Interviewer: What is the target?

Designer: Riboflavin kinase from Acidilobus. The site is a helix with exposed phenylalanines, flanked by loops and a strand.

Interviewer: The target sequence is: MFQGTLKIIETFPLYCDEKLKVDIKAKVFSGLGEGEFFVNLYAKNIRKALGFSPFPGTLNLKVEEPYVSALATALNRADPIMIDPPLVPGMRLGRVLAYPALLNYTIKVFIVRPEITVYKNDVIELVAEIKLRDLLNLTDGSEVTVTIEVPE

The starting 71-residue minibinder is: DEIEAAFRSFMELIREYMSPEKFERILESGNAERLVAIYRRLFPDSGDAEEFREFLEDMIRKYRAEEARRQ

Designer: Every structure and binding effect here is predicted, not measured. Initially, the binder's first and third helices surround target Phe37, while its Arg41 forms a salt bridge with target Glu125.

Interviewer: Is the Ile38→Leu, Pro44→Val mutant a predicted improvement over the starting design?

Designer: No, a big step backward. Binder Ile38 touches target Glu34, Phe37 and Phe38; leucine keeps only Phe37. Val44 gains a backbone hydrogen bond to target Arg92, but the binder shifts.

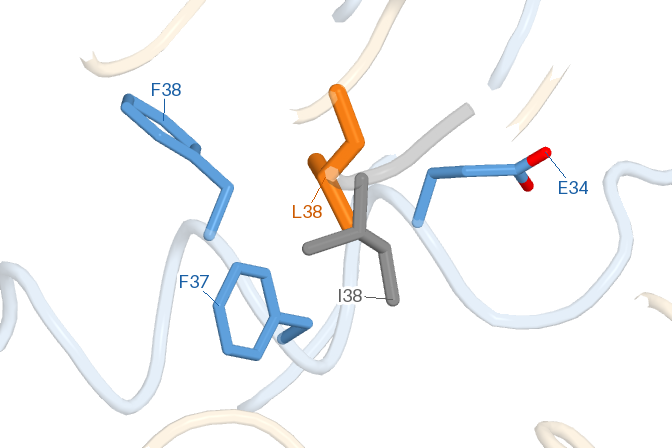
Ile38→Leu by target Glu34, Phe37 and Phe38, with the old side chain gray, the new orange and the target blue. These views use one predicted model apiece and draw its polar contacts as dashes; the description keeps to bonds found in a majority of the models.

Interviewer: Would Ile14→Phe with Phe43→Leu be expected to help or hurt?

Designer: Hurt, badly. The original residues rest against target Phe37 and Met91 respectively. The mutant has no reliable placement, so the cause is unclear.

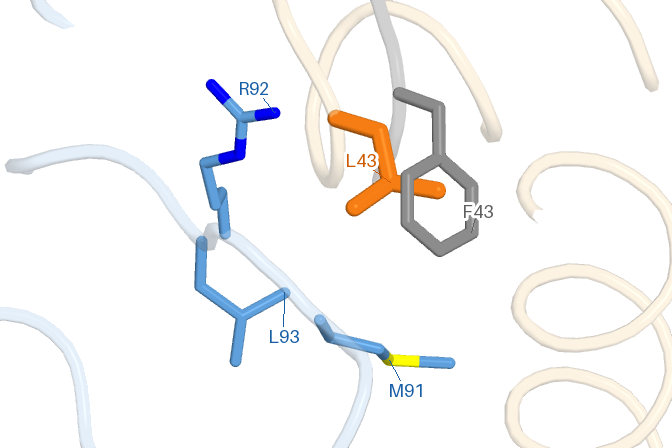
Phe43→Leu by target Met91, Arg92 and Leu93.

Interviewer: Is the Ile38→Pro, Arg40→Ala mutant a stronger binder in the model?

Designer: No, far weaker, with no trustworthy arrangement. Binder Arg40 only grazes target Tyr119, whereas Ile38 is central, and proline probably disrupts its helix.

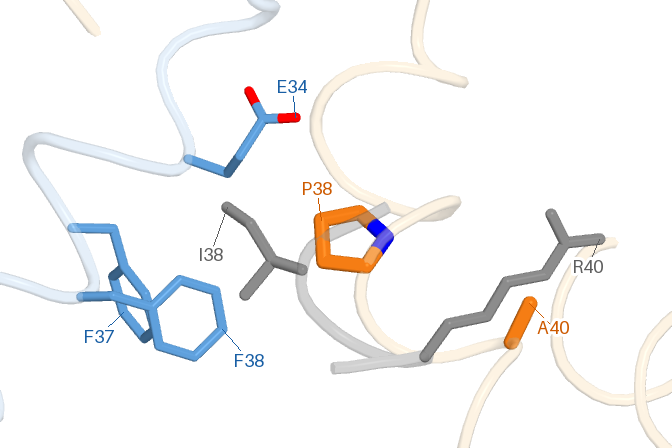
Ile38→Pro and Arg40→Ala, overlaid on the earlier pose, by target Glu34, Phe37 and Phe38.

Interviewer: Is predicted binding better after Tyr17→Ile and Arg34→Ile?

Designer: Not better; about unchanged. Ile17 keeps tyrosine's contacts with target Phe37, Asn40 and Leu41, so the ring seems dispensable. Ile34 loses arginine's hydrogen bond to target Leu32 but still touches it, adding Gly33.

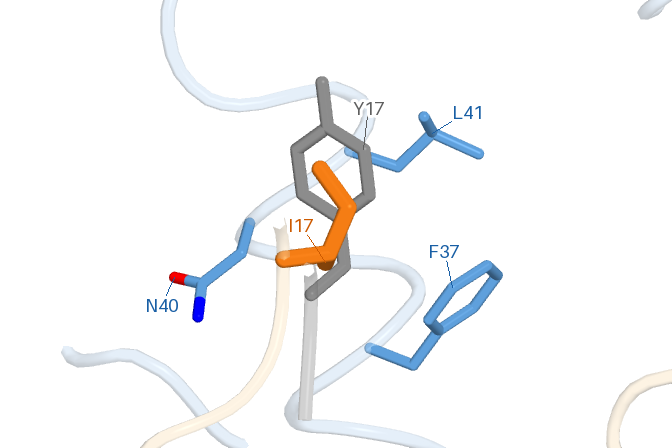
Tyr17→Ile by target Phe37, Asn40 and Leu41.

Interviewer: Does the Glu33→Met, Leu42→Val mutant bind more tightly in the prediction?

Designer: No, much less tightly, and its position is uncertain. Binder Glu33 lies against target Leu32, and binder Leu42 against target Phe37, Phe38 and Met91. Valine may be too short for that hydrophobic patch.

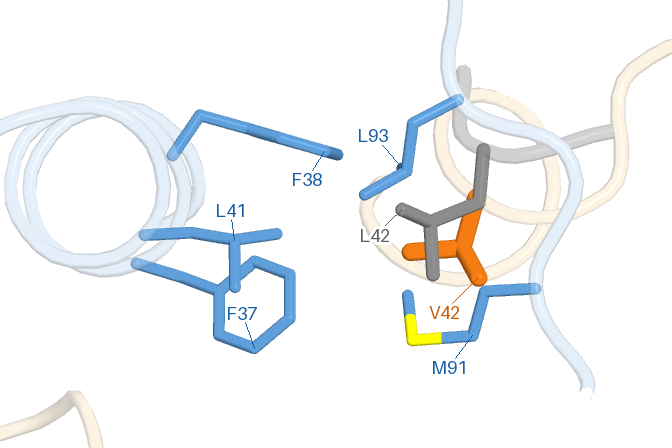
Leu42→Val by target Phe37, Phe38, Leu41, Met91 and Leu93.

Interviewer: Is Ile14→Thr with Glu33→Ser a computed improvement?

Designer: No, a major setback, without a dependable pose. Threonine would put a hydroxyl where isoleucine meets target Phe37, and serine might not reach target Leu32. Either could matter.

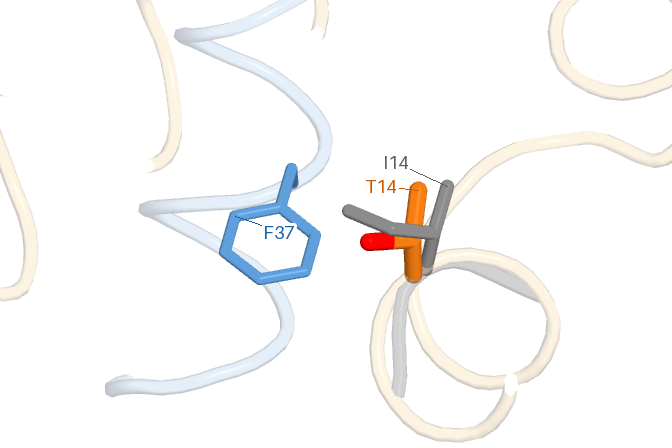
Ile14→Thr by target Phe37.

Interviewer: Would Ile38→Leu with Phe43→Leu help or hurt the modelled interaction?

Designer: Hurt, considerably. Leu43 retains target Met91, but Leu38 loses target Phe38, and binder Ser19 loses its backbone hydrogen bond to target Glu36. Equally hydrophobic residues can apparently fit quite differently.

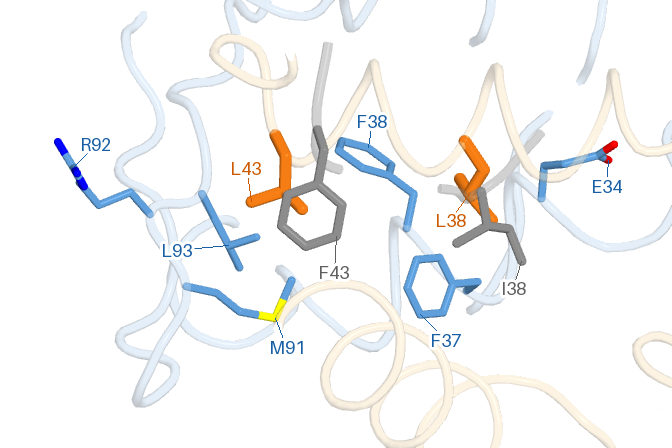
Ile38→Leu and Phe43→Leu by target Glu34, Phe37, Phe38 and Met91.

Interviewer: Is the Ile14→Val, Arg34→Ala mutant predicted to be stronger?

Designer: Yes, stronger, and it becomes the working design. Val14 only brushes target Phe37, and Ala34 touches target Leu32 without arginine's hydrogen bond. These reduced contacts don't explain the gain, though alanine may stabilize the third helix.

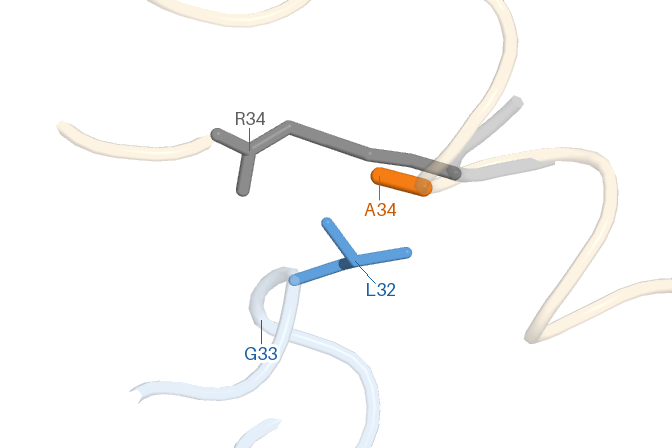
Arg34→Ala by target Leu32 and Gly33.

Interviewer: Is computed binding better after Tyr17→Met and Ile38→Thr?

Designer: It's far worse, with no convincing placement. Both original residues cover target Phe37. Since position 17 has tolerated isoleucine, I suspect the polar threonine more.

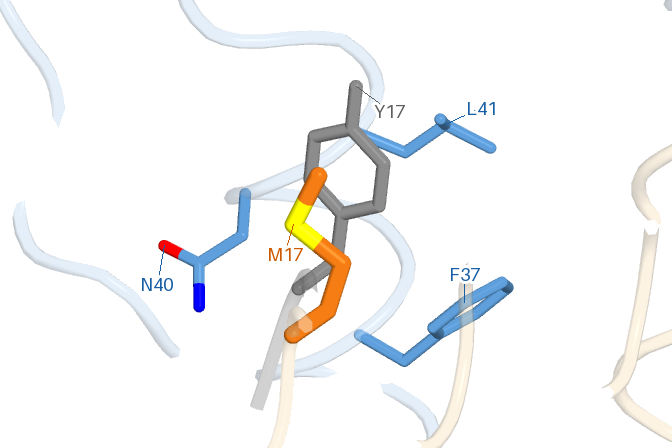
Tyr17→Met by target Phe37, Asn40 and Leu41.

Interviewer: Should the Met18→Phe, Leu42→Ile mutant bind more tightly than the working design?

Designer: No, less tightly, the model says. Phe18, in a binder loop, keeps target Gly33 and adds Phe37. But Ile42 trades target Phe38 and Met91 for Leu93, perhaps because it branches nearer the backbone. Binder Ser19 also loses its hydrogen bond.

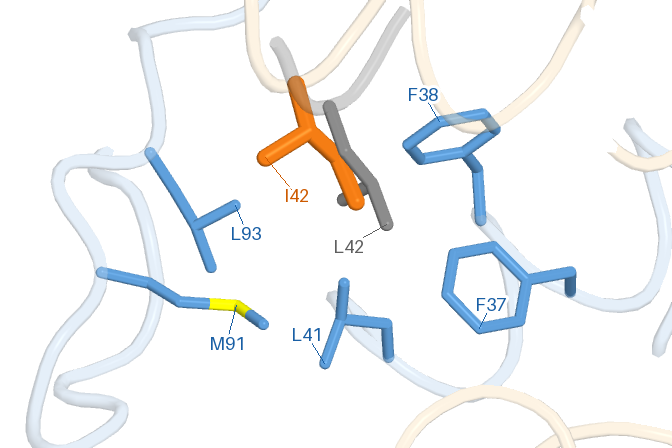
Leu42→Ile by target Phe37, Phe38, Met91 and Leu93.

Interviewer: Is Ile38→Trp with Phe43→Met a predicted improvement?

Designer: No, a large step backward. Tryptophan leaves target Phe38 and hydrogen-bonds to the backbone of target Leu32. Met43 extends to target Arg92 and Leu93, while binder Leu42 loses target Met91. The added reach may compromise the central fit.

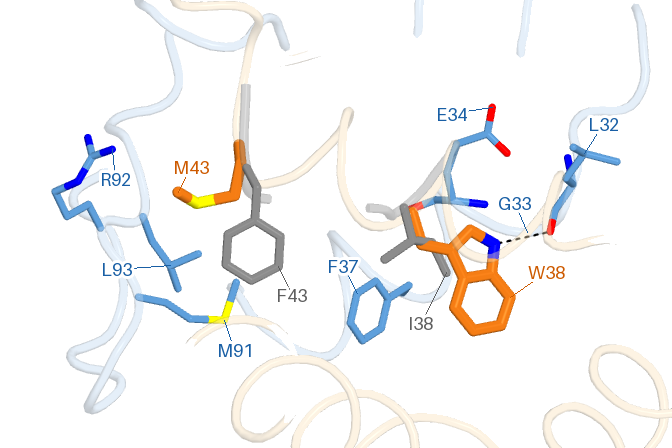
Ile38→Trp and Phe43→Met by target Leu32, Phe37, Met91 and Leu93.

Interviewer: Would Met18→Lys with Ile38→Met be expected to help or hurt?

Designer: Hurt, greatly. Lys18 swaps contact with target Gly33 for a salt bridge to Glu36, and Met38 misses target Phe38. The binder moves, and its Ser19 and Lys22 lose contacts with Glu36, possibly offsetting the new bridge.

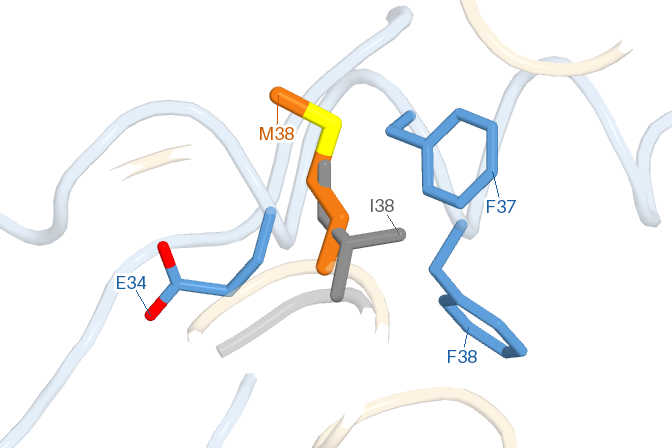
Ile38→Met by target Glu34, Phe37 and Phe38.

Interviewer: Is the Tyr17→Asn, Lys22→Ser mutant stronger in the model?

Designer: Yes, stronger, so both replacements join the working design. Asn17 still touches target Phe37 and Leu41 and keeps the backbone hydrogen bond to Asn40. Ser22, in the second helix, replaces lysine's salt bridge to target Glu36 with a hydrogen bond. Binder Met18 now reaches Glu36 too, though binder Ile38 loses target Phe38. Smaller residues may let this edge settle better, but neither earns the credit alone.

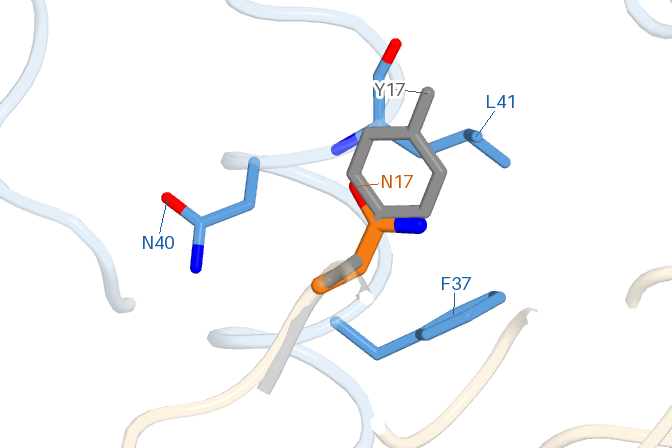
Tyr17→Asn by target Phe37, Asn40 and Leu41.

Interviewer: Is predicted binding better after Asn31→Asp and Arg41→Phe?

Designer: It's worse. Binder position 31 makes no lasting contact either way. Phe41 keeps target Phe38 and adds target Tyr42, Val96 and Pro114, but cannot pair with Glu125. That charge may matter more than the extra packing.

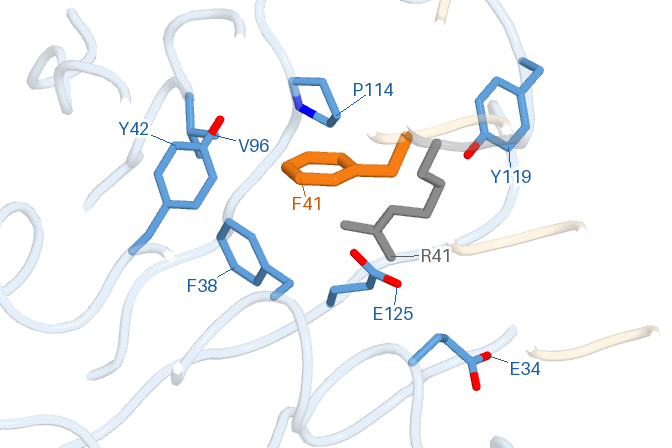
Arg41→Phe by target Phe38, Tyr42, Val96, Pro114 and Glu125.

Interviewer: Does the Ile38→Met, Arg41→Phe mutant bind more tightly in the prediction?

Designer: No, less tightly. Met38 touches target Glu34 and Phe37, as isoleucine does. Phe41 again gives up the salt bridge, and binder Leu42 loses target Phe38 and Met91, suggesting the ring disturbs its neighbour.

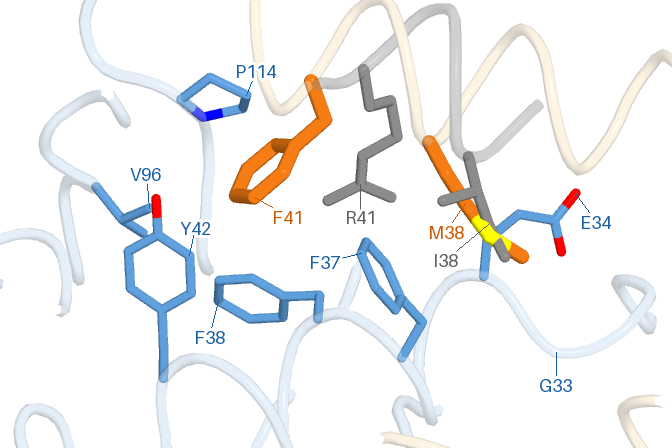
Arg41→Phe and Ile38→Met by target Glu34, Phe37, Phe38 and Tyr42.

Interviewer: Is Ala6→Glu with Ile38→Met a computed improvement?

Designer: No, a step backward. Binder position 6 stays off the interface. Met38 keeps isoleucine's partners, but binder Leu42 loses target Met91. Flexible methionine may hold the site less firmly, although an indirect effect of Glu6 remains possible.

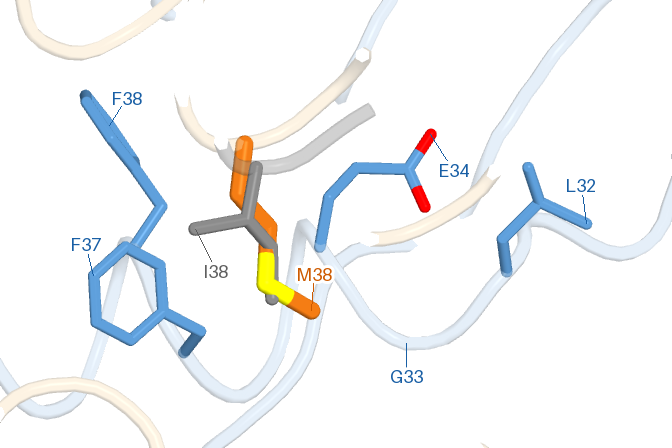
Ile38→Met by target Glu34, Phe37 and Phe38.

Interviewer: Would Ser9→Thr with Arg41→Phe help or hurt predicted binding?

Designer: Hurt. Neither residue at binder position 9 steadily touches the target. Phe41 meets target Phe38, Tyr42 and Pro114, but the salt bridge goes, and binder Leu42 again loses target Phe38. The recurring pattern points to the arginine replacement.

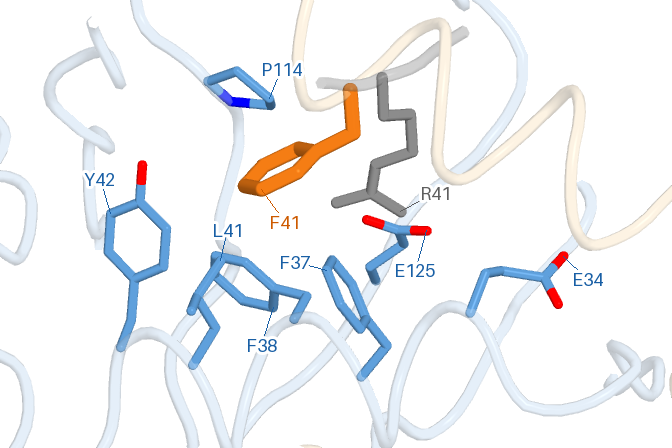
Arg41→Phe by target Phe38, Tyr42, Pro114 and Glu125.

Interviewer: Which design is best overall?

Designer: The one carrying Ile14→Val, Tyr17→Asn, Lys22→Ser and Arg34→Ala. It is predicted to bind far better than the start, with a confidently modelled interface.

Its sequence is: DEIEAAFRSFMELVRENMSPESFERILESGNAEALVAIYRRLFPDSGDAEEFREFLEDMIRKYRAEEARRQ

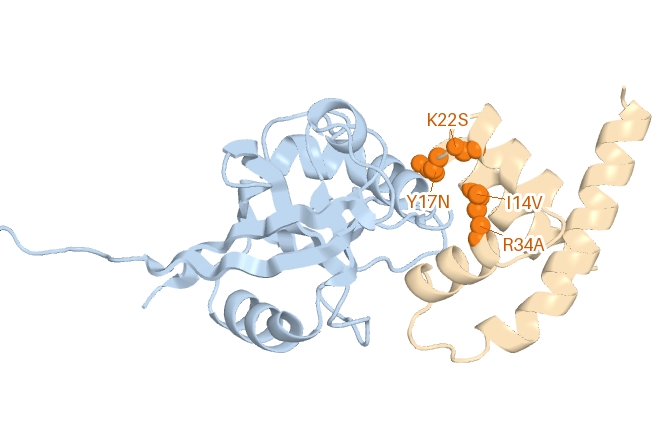
The final complex, target pale blue and binder pale orange, with changed side chains as orange spheres.

Interviewer: What does this target want from a binder?

Designer: The predictions favor a hydrophobic cradle for target Phe37, built from binder Leu13, Val14, Met18, Ile38 and Leu42, with Leu42 also reaching target Phe38 and binder Phe43 covering target Met91. They favor binder Arg41 opposite target Glu125, and hydrogen bonds from binder Asn17's backbone to target Asn40 and from binder Ser19's backbone and Ser22 to target Glu36. Smaller side chains suit binder positions 14, 17, 22 and 34, at least in the pairs tried.

They argue against phenylalanine at binder position 41 and against replacing Ile38, Leu42 or Phe43, even conservatively. Every such mutant fares worse, though each carries a second replacement. Extra contacts alone don't ensure better predicted binding.